Computed redesign of a minibinder against a group II intron maturase-specific domain

The target is the group II intron maturase-specific domain-containing protein from Bacillota.

Target sequence: MINYYALGSMKTAMTAIDAHLRTRLRVIIWKRWKVPKKRQWGLQKLGIGKDLARLTSYCGDRYQWVVTKTCVVRAISEEVLAKAGLISCLEYYNKRHALKLC
Starting binder sequence: SLKEFKKEFKKSVDNLIDSLKKVFGKNIDKMVGFEDDDDDEEDVKKVVKVTKEHYDKYIKKMEKFEKEEEEKQNN

In silico complex, binder last:
């Protein structure tokens, strides 16, 4: 049985891993879209307004900055990634832990 | 125990890595109406490697903390 101190550290670690992975996935997706027209279209389909989507699509090769400091993080959201099939390691652990309590 | 904690943590990270393949398919592109067959294999390998490195770092931190607690009790 893990003690509560170790449990808190594990959940913090899982949260950090989930967040870092989401950022890396956003970089890969942004790179795959390649050209400003596709990037603008993708942002608009994911709920970003036309003018902001156009501005963001021209940010170039600063991928880490773009996916963390612009509307890309709101467009390719946690909910969008989850819909696409990404399973949070924290969520997976919590589901398994909740079943043990039953 | 620390062994049981490591096992559960590893299972959760392994499951996260397994789900990653679903996202790299065309699921996101389908949501926005793209048909794109670009190969992402090298990018996937890099993400998996970084994820495992983060896991290893947290495991090492926990092992160091456990050793330090044992040394305090022995003093």
């Amino acid at each position: 049985m893990i003690n509560y101190y170790a449990l808190g550290s594990m959940k913090t670690a899982m949260t950090a891993i989930d967040a870092h992975l989401r950022t890396r996935l956003r970089v890969i997706i942004w790179k795959r879209w390649k050209v400003p027209k596709k990037r603008q279209w993708g942002l608009q389909k994911l709920g970003i307004g036309k003018d902001l989507a156009r501005l963001t699509s021209y940010c170039g090769d600063r991928y880490q900055w773009v996916v963390t400091k612009t509307c890309v993080v709101r467009a390719i959201s946690e909910e969008v990634l989850a819909k696409a099939g990404l399973i949070s390691c924290l969520e997976y652990y919590n589901k398994r832990h909740a079943l043990k309590l039953c | 125990s620390l062994k049981e904690f490591k096992k559960e943590f590893k299972k959760s990270v392994d499951n996260l890595i397994d789900s990653l393949k679903k996202v790299f398919g065309k699921n996101i592109d389908k949501m926005v109406g793209f048909e794109d067959d670009d190969d992402d294999e090298e990018d996937v390998k890099k993400v998996v490697k970084v994820t495992k490195e983060h896991y290893d770092k947290y495991i090492k931190k926990m092992e160091k903390f456990e050793k330090e607690e044992e040394e305090k009790q022995n003093n």

The structures described here are computed, as is every verdict on whether a swap strengthens, weakens or preserves binding; nothing has been measured.

The first variant is Y55F, on the binder's helix 3. It scores below the starting design, which remains the current lead. Y55 only grazes the target's I17, and F55 does the same, so the direct contact does not account for the drop. The one other change is that the binder's F65, further along the same helix, loses its contact with the target's Y5. The swap removes a hydroxyl group, but what that group contributes is not visible in the contacts.

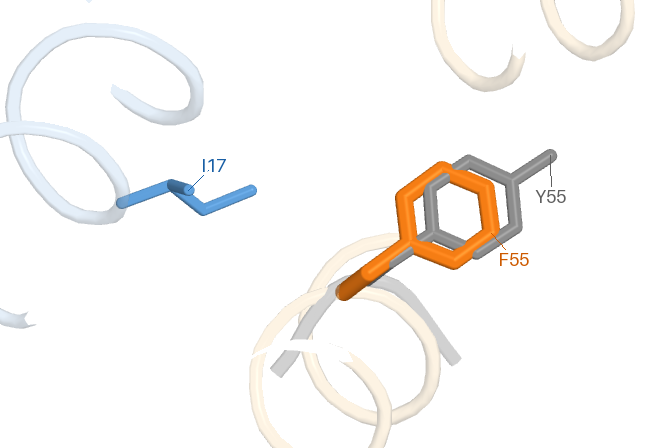
Close-up of Y55F, with the old side chain in gray, the new one in orange and the target's I17 in blue. These views use one predicted model apiece and draw its polar contacts as dashes; the text counts only contacts that most of the models share.

E4R + E8I + F34Y is tried next, and it probably scores below the current lead, which is kept. On helix 1, E8 pairs its charge with the target's R96 and rests against Y93; I8 keeps only the Y93 contact. R4, where the glutamate had no lasting contact, now lies near the target's K100, a residue of like charge. In the loop after helix 2, F34 touches the target's W33 and K38, while Y34 touches I29, R32 and W33. The lost charge pair at position 8 may well contribute, though the three swaps cannot be separated.

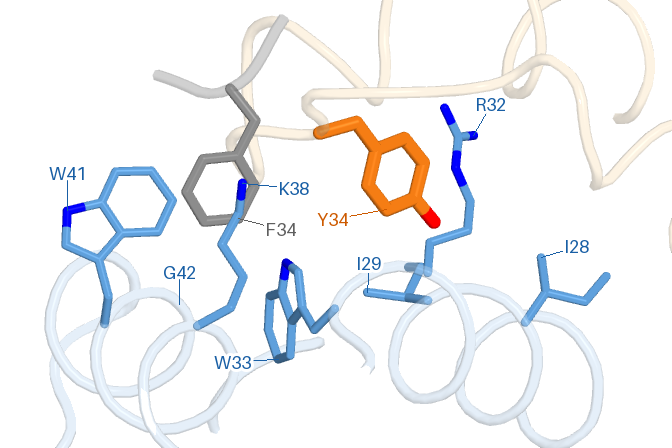
Close-up of F34Y, with the target's I29, R32, W33 and K38 among the residues drawn.

V47A changes a single residue on helix 3. This variant scores far above the starting design and becomes the current lead, so A47 is carried forward. V47 lies against the target's L21 and R24, whereas A47 makes only marginal contact with them. Elsewhere, the binder's N27 gains a hydrogen bond to the backbone of the target's K83, but V23 loses A84 and G85, and I28 loses I29. More contacts vanish than appear, so they do not explain the gain; perhaps the smaller side chain simply fits better here.

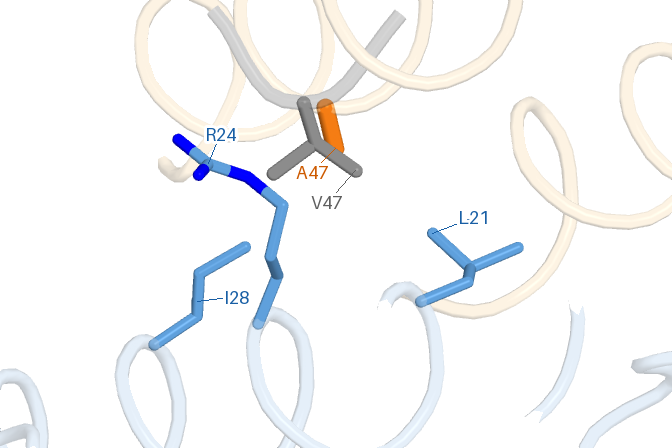
Close-up of V47A, with the target's L21, R24 and I28.

With F5M + L20N + M31I, the score falls below the current lead, which stands. At the start of helix 1, F5 touches the target's N3, L7 and M10, and M5 touches A6, L7 and M10. L20, near the end of that helix, sits against L21 and L25; N20 retains only L21. On helix 2, M31 contacts K83 and A84, while I31 contacts V80 and A84. A polar asparagine is probably a poorer partner for two leucines, but no single swap can be blamed.

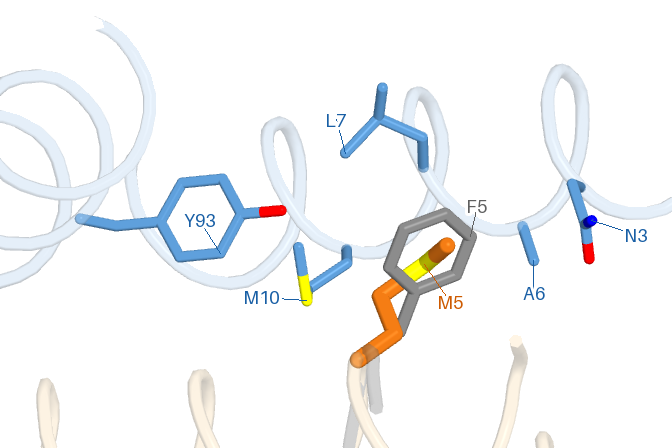
Close-up of F5M, with the target's N3, A6, L7, M10 and Y93.

F34D + A47V + V50A scores far below the current lead, and none of it is kept. In the loop, F34 rests on the target's I29, R32 and W33; D34 instead forms salt bridges with R32 and K38. On helix 3, V47 returns and lies against R24 and I28, while V50 gives up its contact with R24 for an A50 that only skims H20 and R24. The new charge pairs evidently do not compensate. Undoing V47A may be part of the cost, which would agree with the earlier gain, but the other two swaps could matter as much.

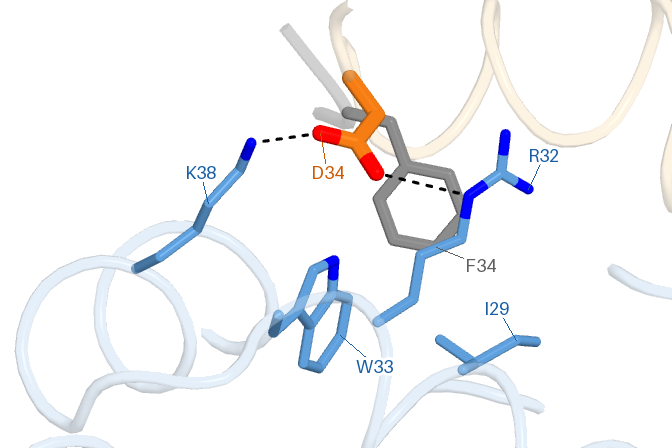
Close-up of F34D, with the target's I29, R32, W33 and K38.

L16V, in the middle of helix 1, scores far below the current lead, so L16 stays. The leucine reaches the target's L21, L86 and C89, and the valine keeps only C89. Nearby, F9 loses A13 and S12 loses C89. Because this is a lone swap, the drop belongs to it, and the likely reason is size: valine is too short to fill the same greasy pocket.

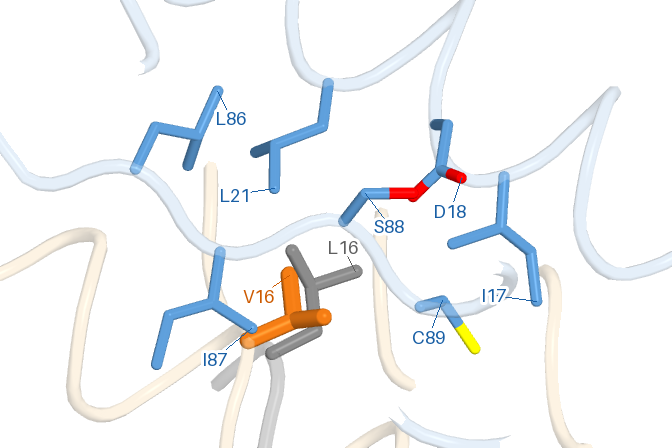
Close-up of L16V, with the target's L21, L86, I87 and C89 among the residues drawn.

One turn earlier on the same helix comes S12I. It too scores far below the current lead, which is unchanged. S12 touches the target's M14 and C89, but I12 holds no lasting contact, and the modelled binder shifts. E8 then loses Y93 and N15 loses Y92. The bulkier isoleucine probably does not fit where the small serine does.

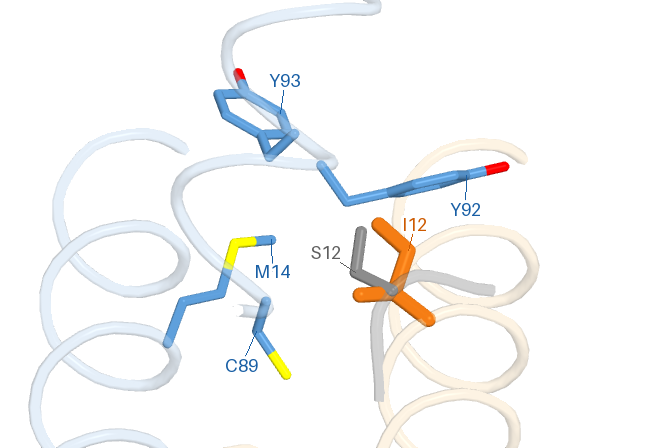
Close-up of S12I, with the target's M14, C89, Y92 and Y93.

The variant E8R + F34Y + T51V scores far below the current lead, and its swaps are dropped. R8 still touches the target's Y93 and H97 but loses the salt bridge that E8 makes with R96. Y34 hydrogen-bonds to the backbone of R32 and keeps R32 and W33, though not I29. On helix 3, T51 hardly meets I17 and L21, while V51 lies firmly against both. Placing a positive charge beside R96 is the likeliest fault, although the swaps are not tested apart.

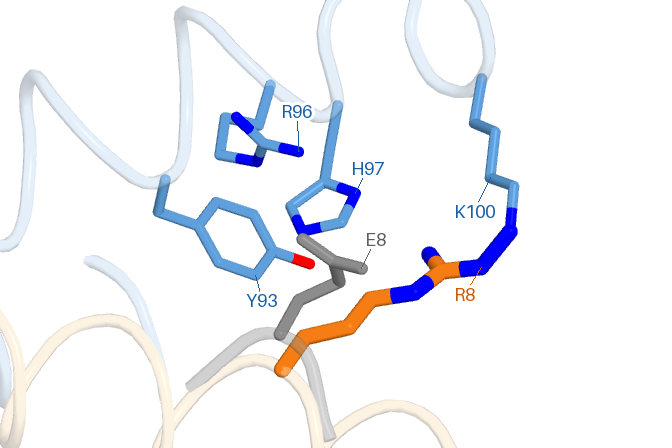
Close-up of E8R, with the target's Y93, R96, H97 and K100.

L20K + I28M + F65L also scores far below the current lead, which remains in place. The model adopts a different pose. K20 loses the target's L21 and L25 and finds nothing in their place. On helix 2, I28 touches A84, whereas M28 touches I29, W33 and V80. F65, near the end of helix 3, has only a slight contact with Y5, and L65 has none. A charged lysine is a doubtful match for the leucines L20 meets, but the three effects remain entangled.

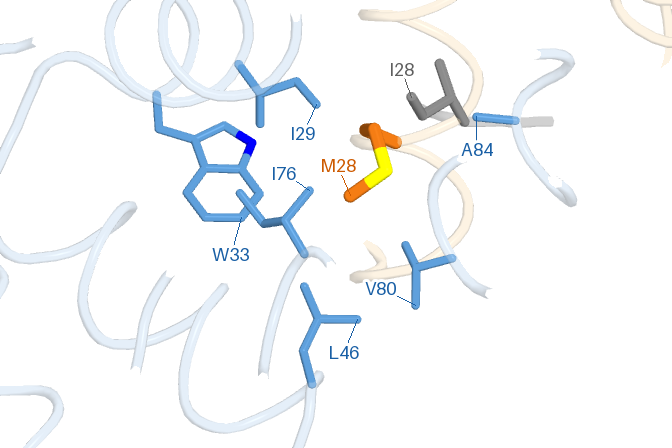
Close-up of I28M, with the target's I29, W33, V80 and A84 among the residues drawn.

For F24Y + N27Y + D43V, the score is again far below the current lead, and the lead is retained. The predicted pose changes here as well. F24, in the loop after helix 1, sits against the target's L25, I28 and I29; Y24 keeps L25 but turns to A84, G85 and L86, with hydrogen bonds to the backbone of G85 and L86. Y27 preserves N27's hydrogen bond to the backbone of K83 and adds contact with K83 and A84. At the start of helix 3, D43 pairs with K31 and touches I28, while V43 does neither. Losing that charge pair may contribute, yet the variant does not isolate it.

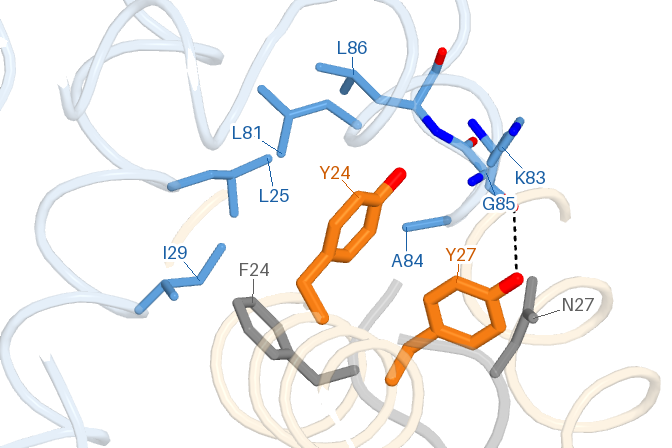
Close-up of F24Y and N27Y, with the target's L25, K83, A84, G85 and L86 among the residues drawn.

E35R + D38L + E69D scores far below the current lead and is not adopted. In the loop before helix 3, E35 has a salt bridge with the target's K38; R35 has only a backbone hydrogen bond to R32. D38 pairs with K34, rests on R32 and bonds to it through its own backbone, all of which L38 loses. Neighbouring D36 also loses its salt bridges with R32 and K34. Position 69 touches nothing before or after. Removing negative charge from a loop that faces basic residues is the probable trouble, with the share of each swap unknown.

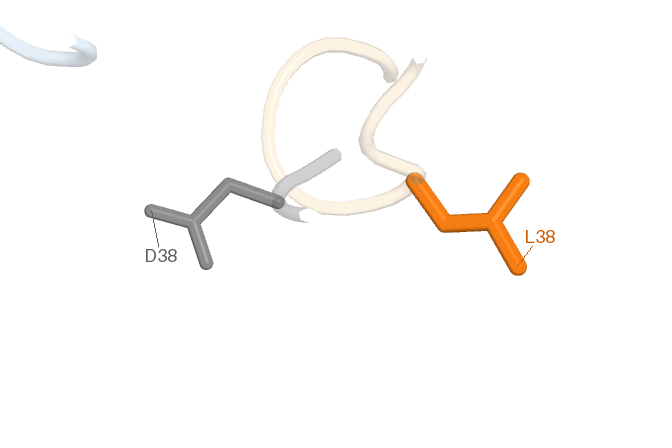
Close-up of D38L, with the old binder laid onto the new pose and no target residue near enough to be drawn.

F5M + N15S + H54L scores above the current lead and replaces it, so all three swaps join A47. M5 touches the same target residues as F5, namely N3, L7 and M10. On helix 1, N15 rests against Y92; S15 does so too and adds a hydrogen bond to it. On helix 3, L54 keeps H54's contact with H20. L16 gains I87, while F9 loses A13 and D36 loses K34. The added polar contact with Y92 may help, but the gain belongs to the trio.

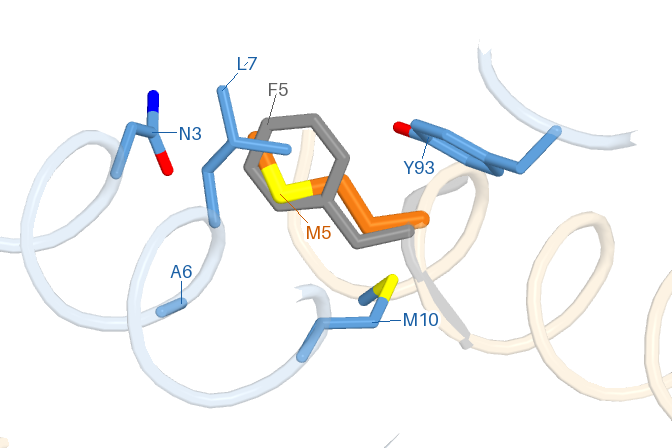
Close-up of F5M, with the target's N3, A6, L7, M10 and Y93.

E8P stands alone and scores below the current lead, which keeps E8. The glutamate touches the target's Y93 and H97 and pairs with R96; the proline holds none of these, and the whole pose differs. Proline has no charge to offer R96, which is a plausible reason for the loss.

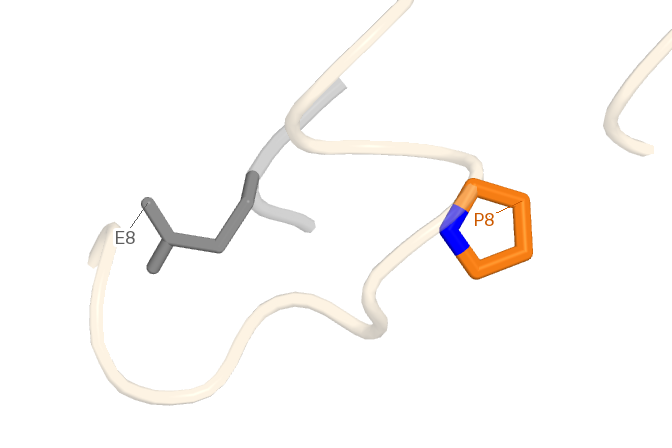
Close-up of E8P, with the old binder laid onto the new pose and no target residue near enough to be drawn.

F65Y scores level with the current lead, and F65 is retained. Both side chains rest against the target's Y5. F9 regains A13, while M62 loses M10. Since phenylalanine and tyrosine are both aromatic, either may serve equally well beside Y5.

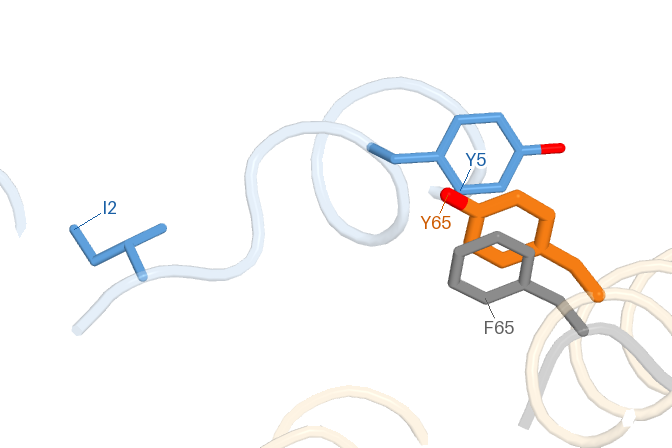
Close-up of F65Y, with the target's I2 and Y5.

L20N + V23T + G25S scores below the current lead, which is unaltered. The pose is again a new one. L20 loses the target's L21 and L25, and V23, at the end of helix 1, loses L86; neither replacement finds a lasting partner. S25, in the loop, merely brushes I28 and R32, where G25 touched nothing. Polar side chains probably suit this greasy stretch badly, though the swaps come as a set.

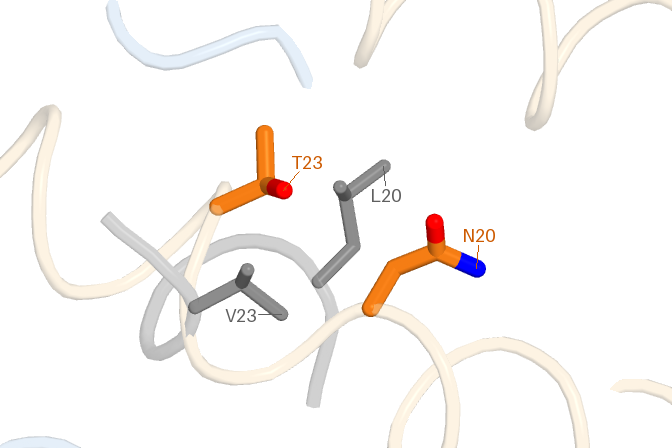
Close-up of L20N and V23T, with the old binder laid onto the new pose and no target residue near enough to be drawn.

L16V + F24M + V50D likewise scores below the current lead. V16 keeps the target's L21, I87 and C89 but loses L86. M24 keeps L25 and loses I28 and I29. D50 exchanges V50's contact with R24 for a salt bridge to the same residue. S12 loses C89 and M62 loses M10, while V23 gains A84 and G85. The shorter side chain at 16 is a likely contributor, since L16V alone also lowers the score, but the other swaps may add to it.

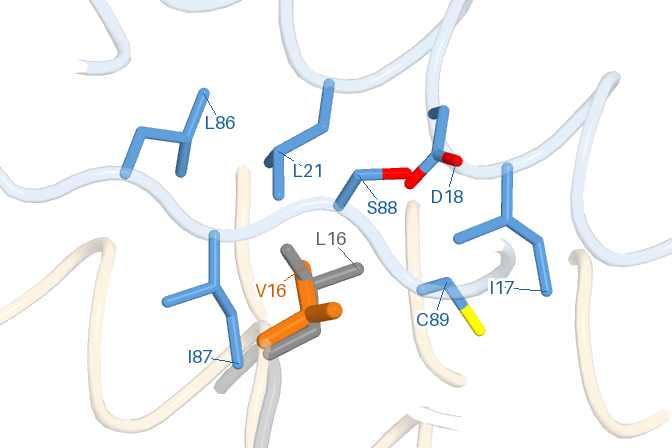
Close-up of L16V, with the target's L21, L86, I87 and C89 among the residues drawn.

The best design overall is therefore the one carrying F5M, N15S, V47A and H54L, and it scores far above the starting design.

Final binder sequence: SLKEMKKEFKKSVDSLIDSLKKVFGKNIDKMVGFEDDDDDEEDVKKAVKVTKELYDKYIKKMEKFEKEEEEKQNN

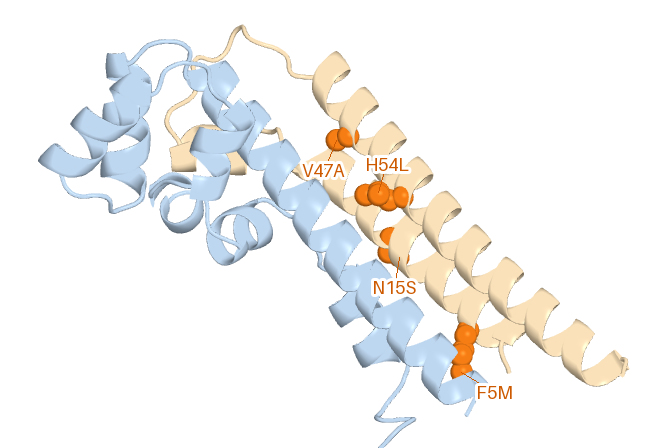
The whole final complex, with the target in pale blue, the binder in pale orange and the side chains that differ from the start as orange spheres.

The predictions favor a binder whose helix 1 carries much of the interface. Position 16 wants a leucine, long enough to reach the target's L21, L86, I87 and C89; valine falls short alone and in company. Position 12 wants something small, as isoleucine there displaces the binder. Position 8 wants an acid facing R96: proline fails alone, and isoleucine and arginine appear only in variants that score lower, the first of them with some doubt. Greasy residues at 20 and 23 look right beside L21, L25 and L86, but their polar or charged replacements are never tested singly. Position 5 accepts methionine, which appears in both a losing and a winning set.

On helix 3, alanine at 47 is the clearest single improvement, and bulk there is best avoided. Y55 is worth keeping, although its contacts do not show why. An aromatic residue at 65 suits Y5, with phenylalanine and tyrosine equivalent. Acids at 38 and 43 match the basic K34 and K31, and replacing them looks risky, though only combined variants say so. Position 34 remains open: tyrosine and aspartate both occur only in sets that score lower, so keeping phenylalanine is the cautious choice.